The target is MEKHLA domain-containing protein.

Target sequence: MESRGVTKEPWLAPDVVAWCRLVLNSYRRWVGGELIERHGSPEAQACALFAVPCVVVTHGAGADPMLTYGNRTALTLFETTWDELRRMPSRLTAEPVNQAERAQMLARAAAHGYIADYRGIRISATGRRFLVEDATVWNVVTPDGAHVGQAATFSTWRFLAREAIVYGDGPETTG

Starting nanobody, numbered sequentially along the chain: QVQLQESGGGLVQPGGSLRLSCAASGTSIKLSAMGWYRQAPGKERELVASIGIFGRTKYAESVEGRFTISRDNVKNTLYLQMNSLKPEDTAMYYCRDFYYGSWGQGTQVTVSS

All structures and effects described here come from a structural model and, though plausible, have not been tested by experiment.

## Trial 1

Replacing F to Y at position 54, F to L at position 98 and Y to N at position 100 is predicted to impair binding severely. In the reference, for now the starting nanobody, F54 rests against target E84 and A125, F98 against target G127 and R162, and Y100 against target P96. The variant cannot be placed reliably, and no single replacement can be blamed.

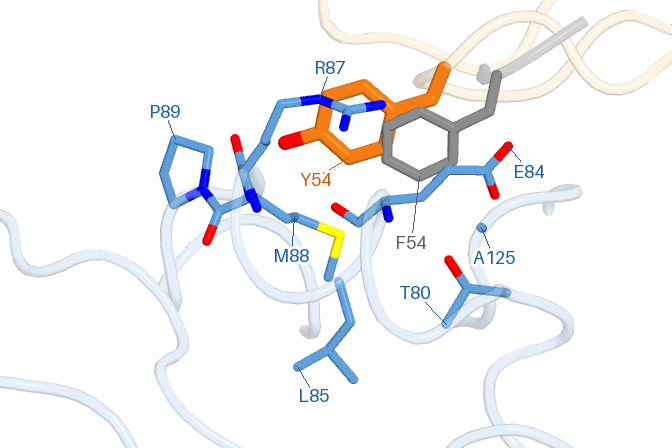
F to Y at position 54 near target E84, M88 and A125, with the old side chain gray, the new one orange and target residues blue. These views use one predicted model apiece and draw its polar contacts as dashes; only those that persist from model to model count as bonds in the text.

## Trial 2

With S to K at position 50, G to M at position 52 and F to I at position 98, the nanobody is predicted to bind much worse. Binder S50 only grazes target R162, and binder G52 target A125 and T126. No dependable complex emerges; larger side chains may crowd these spots, or the ring at 98 may be missed.

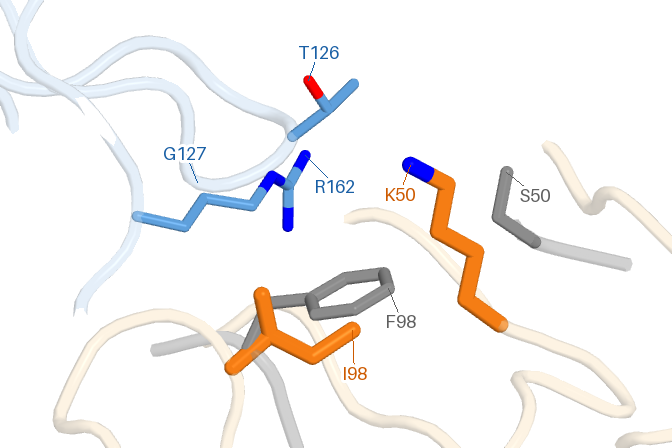
S to K at position 50 and F to I at position 98, with target T126, G127 and R162.

## Trial 3

F to M at position 54 is strongly disfavored by the calculation, which finds no settled binding position. Methionine remains hydrophobic, but its flexible chain probably cannot match a flat ring against target E84 and A125.

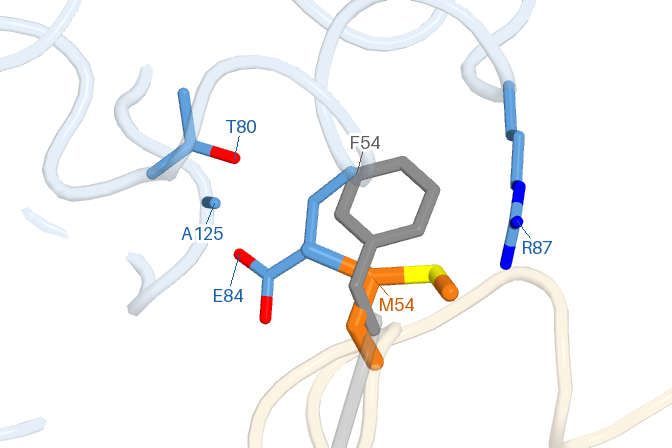
F to M at position 54, with target E84, R87 and A125.

## Trial 4

F to S at position 54 is expected to hurt greatly. The placement is again uncertain, and small, polar serine presumably leaves target E84 and A125 uncovered.

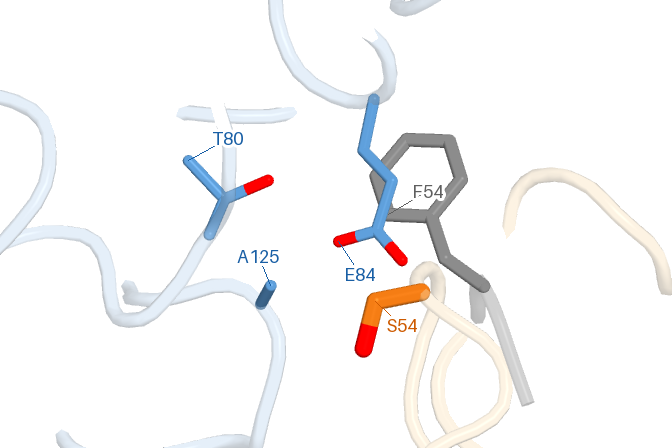
F to S at position 54, with target T80, E84 and A125.

## Trial 5

S to N at position 50 plus F to Y at position 54 underperforms badly in silico. Without a trustworthy complex, it is unclear whether the cause is the added hydroxyl near target E84 and A125 or the larger side chain near target R162.

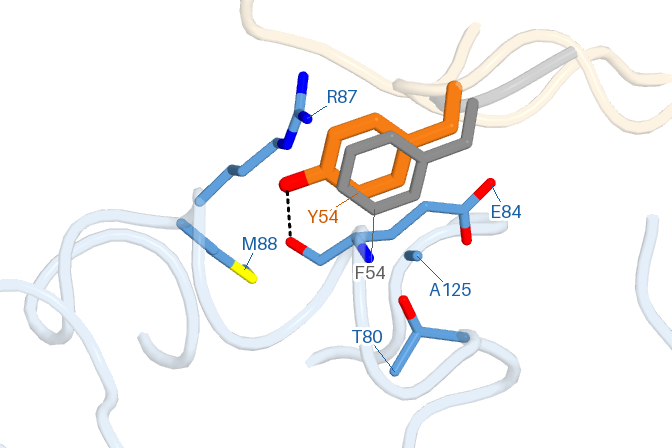
F to Y at position 54, with target E84, M88 and A125.

## Trial 6

A to T at position 33 with F to M at position 54 is predicted to bind far worse, with no reliable placement. Binder A33 lies against target T126, but methionine at 54 has this effect alone, so little is learned about threonine.

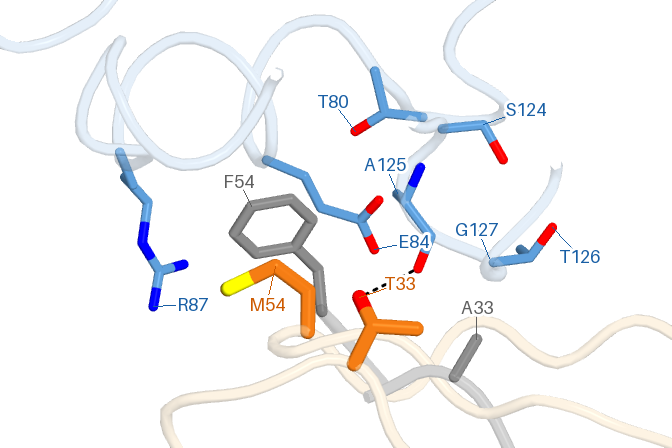
A to T at position 33 and F to M at position 54, with target E84, A125 and T126.

## Trial 7

The calculation heavily disfavors G to L at position 52, F to K at position 54 and Y to K at position 99 together. Binder Y99 in CDR3 touches target L92, E95, P96 and I123, and hydrogen-bonds to target Q99 and the A94 backbone. The variant's position is unresolved, plausibly because charged chains substitute poorly for two rings.

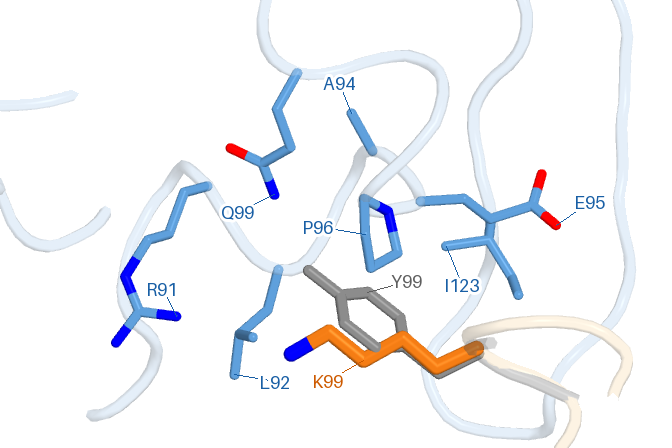
Y to K at position 99, overlaid on the reference's pose, with target L92, P96 and I123.

## Trial 8

K to R at position 58 and Y to Q at position 100 are together expected to hurt. Binder K58 forms a salt bridge with target E79. Arginine keeps the charge, while glutamine removes the ring beside target P96, but the complex is too uncertain to separate their effects.

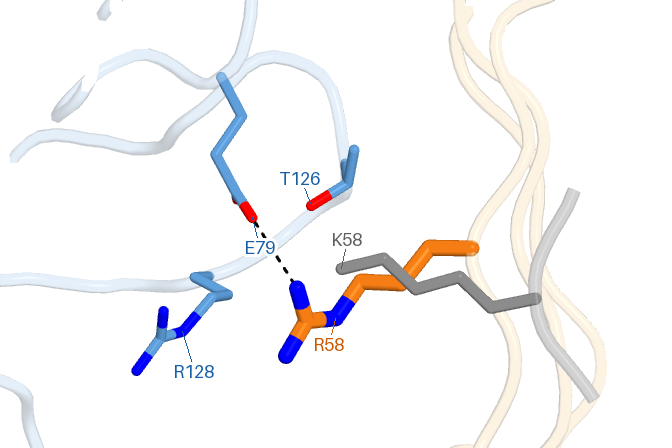
K to R at position 58, with target E79, T126 and R128.

## Trial 9

G to R at position 101 is predicted to improve binding. Glycine makes no lasting contact, whereas arginine forms a salt bridge with target E95, and binder R96 gains another with target E163. These pairs apparently outweigh the nearby positive charge of target R129. The variant becomes the reference.

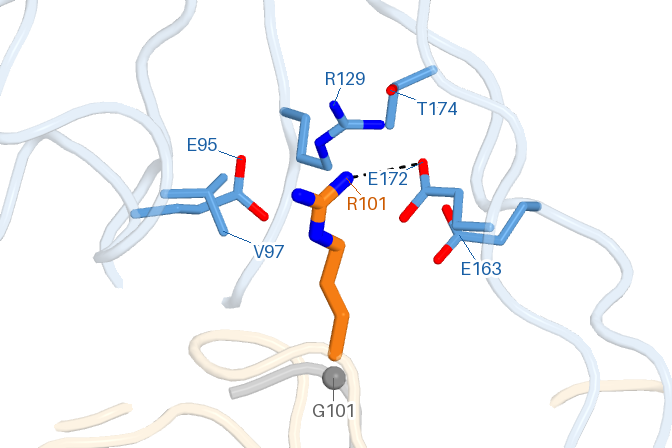
G to R at position 101, with target E95, R129 and E163.

## Trial 10

A variant with A to G at position 33, F to Y at position 98 and Y to E at position 100 is predicted to bind much worse. It alters side chains touching target T126, G127, R162 and P96 at once and cannot be docked convincingly, leaving the cause open.

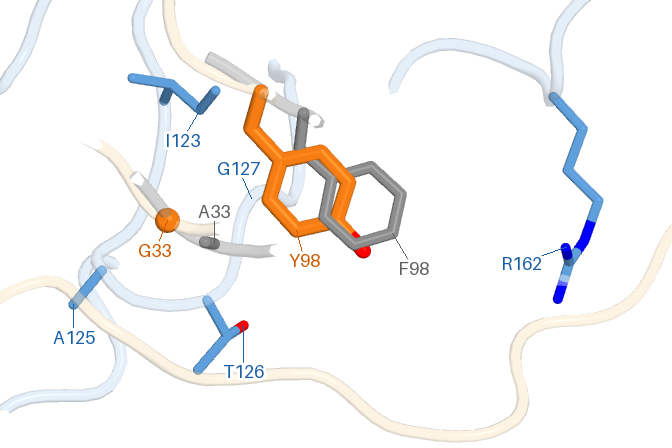
A to G at position 33 and F to Y at position 98, with target T126, G127 and R162.

## Trial 11

F to M at position 54, now alongside binder R101, again underperforms by a wide margin in silico. The reference's ring reaches target M88 as well as E84 and A125. The variant finds no secure position, suggesting that R101 cannot compensate for losing that ring.

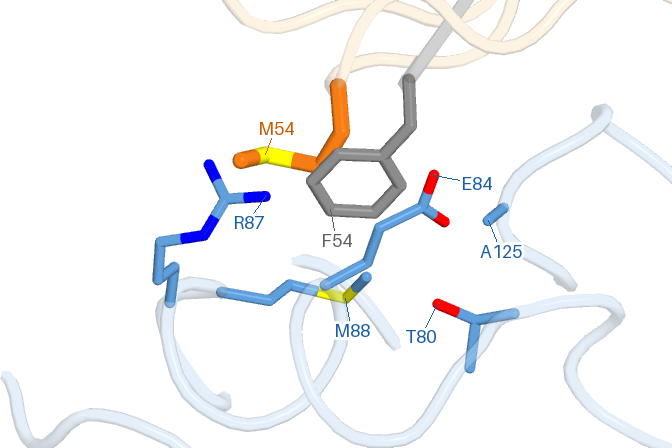
F to M at position 54, with target E84, M88 and A125.

## Trial 12

Y to R at position 100 with R to I at position 101 is predicted to impair binding sharply. The model yields no credible complex. Losing the ring against target P96, the salt bridge to target E95, or both could account for this.

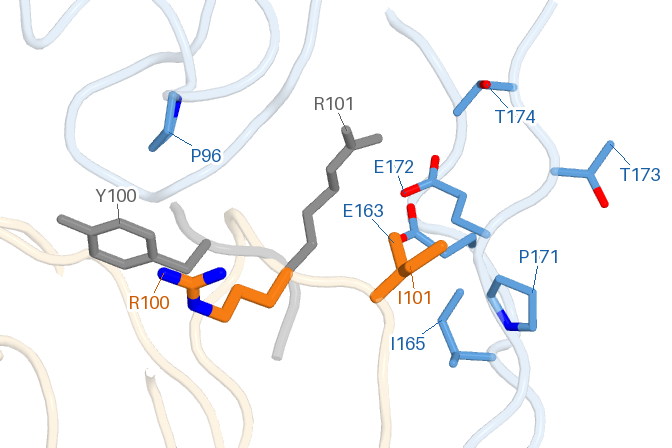
Y to R at position 100 and R to I at position 101, overlaid on the reference's pose, with target P96 and E163.

## Trial 13

Combining R to Y at position 96, F to Y at position 98 and Y to F at position 99 outperforms the reference by a wide margin in silico. Binder Y96 trades a salt bridge with target E163 for packing against it and a hydrogen bond to the target A164 backbone. Binder Y98 keeps the contacts with target G127 and R162. Binder F99 loses tyrosine's hydrogen bonds but still meets target L92, E95, P96 and I123.

Elsewhere, binder R45 gains contact with target V166, and binder R101 with target A164 and the E163 backbone. A closer fit along this target loop may explain the gain, though no replacement is isolated. All three enter the reference.

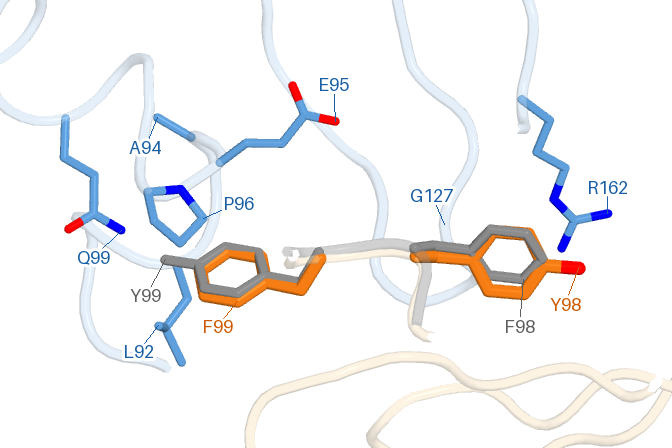
F to Y at position 98 and Y to F at position 99, with target L92, P96, G127 and R162.

## Trial 14

Y to R at position 96, F to Y at position 99 and R to G at position 101 are jointly expected to hurt considerably. These reversions remove the side chains gripping target E163 and A164, and the placement becomes unreliable. Only binder Y98 still differs from the start, so it seems insufficient alone.

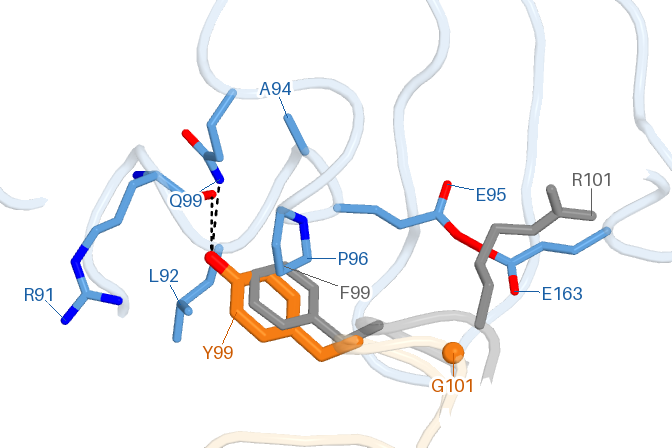
F to Y at position 99 and R to G at position 101, with target E95, P96 and E163.

## Trial 15

The calculation favors L to F at position 31 with K to E at position 58. In CDR1, the larger ring sits against target L92, which leucine only brushed. In CDR2, lysine has by now almost lost touch with target E79, while glutamate forms salt bridges with target R128 and R162. Either change could contribute, and both join the reference.

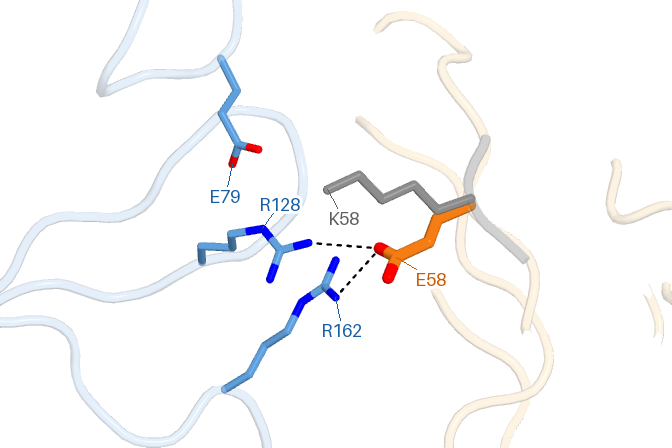
K to E at position 58, with target E79, R128 and R162.

## Trial 16

With I to L at position 53, Y to R at position 96 and Y to E at position 100, the design is predicted to bind far worse. Binder L53 keeps the backbone hydrogen bond to target A125 and adds contacts with target M88 and L92, and binder E100 still touches target P96. Binder R96, however, holds no stable contact. Binder Y37, E58 and R101 also lose interactions with target E163, R162 and A164, respectively. This suggests that the loop is released without Y96, though the other replacements may contribute.

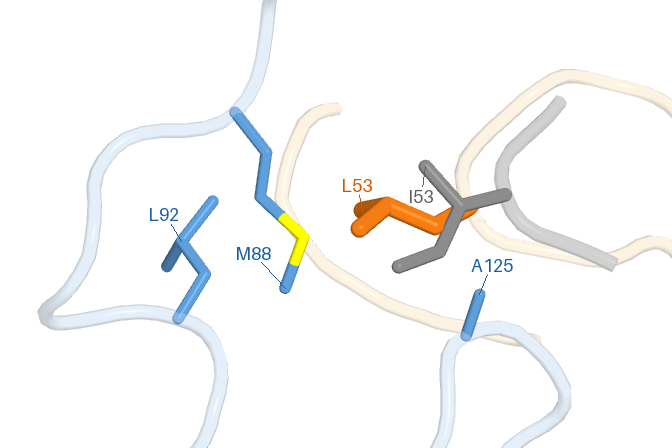
I to L at position 53, with target M88, L92 and A125.

## Trial 17

I to M at position 53 is predicted to leave binding essentially unchanged. Methionine preserves the packing and backbone hydrogen bond with target A125, and its added contact with target M88 brings no evident benefit. The reference keeps isoleucine.

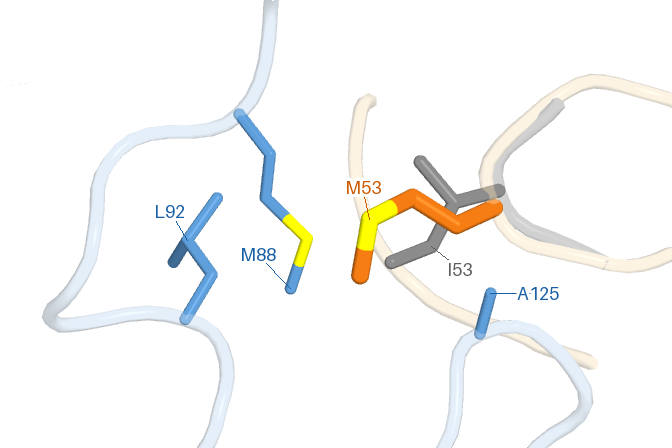
I to M at position 53, with target M88, L92 and A125.

## Best design and target preferences

The best design comes from trial 15 and is predicted to bind far better than the start, carrying F31, E58, Y96, Y98, F99 and R101.

Final sequence: QVQLQESGGGLVQPGGSLRLSCAASGTSIKFSAMGWYRQAPGKERELVASIGIFGRTEYAESVEGRFTISRDNVKNTLYLQMNSLKPEDTAMYYCYDYFYRSWGQGTQVTVSS

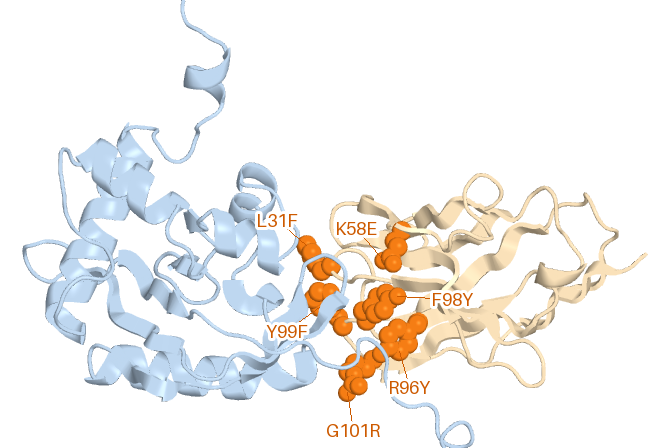
The final complex, with the target pale blue, the binder pale orange and side chains that differ from the start as orange spheres.

The predictions favor aromatic binder side chains at several sites: F54 against target E84, M88 and A125, F31 against target L92, Y98 against target G127 and R162, F99 against target P96 and I123, and Y100 against target P96. Only the ring at 54 is tested alone. Binder Y96 and R101, with framework Y37, R45 and W103, hold the target loop from E163 to D169. Charge pairing favors binder E58 beside target R128 and R162, with binder R56 retained opposite target E84. Binder position 53 bonds through its backbone and accepts isoleucine or methionine.

The calculations argue most clearly against methionine or serine at binder position 54. With less certainty, since these come in combinations, they also disfavor enlarging binder positions 50 and 52, removing the rings at 98 to 100, and reverting Y96 to arginine.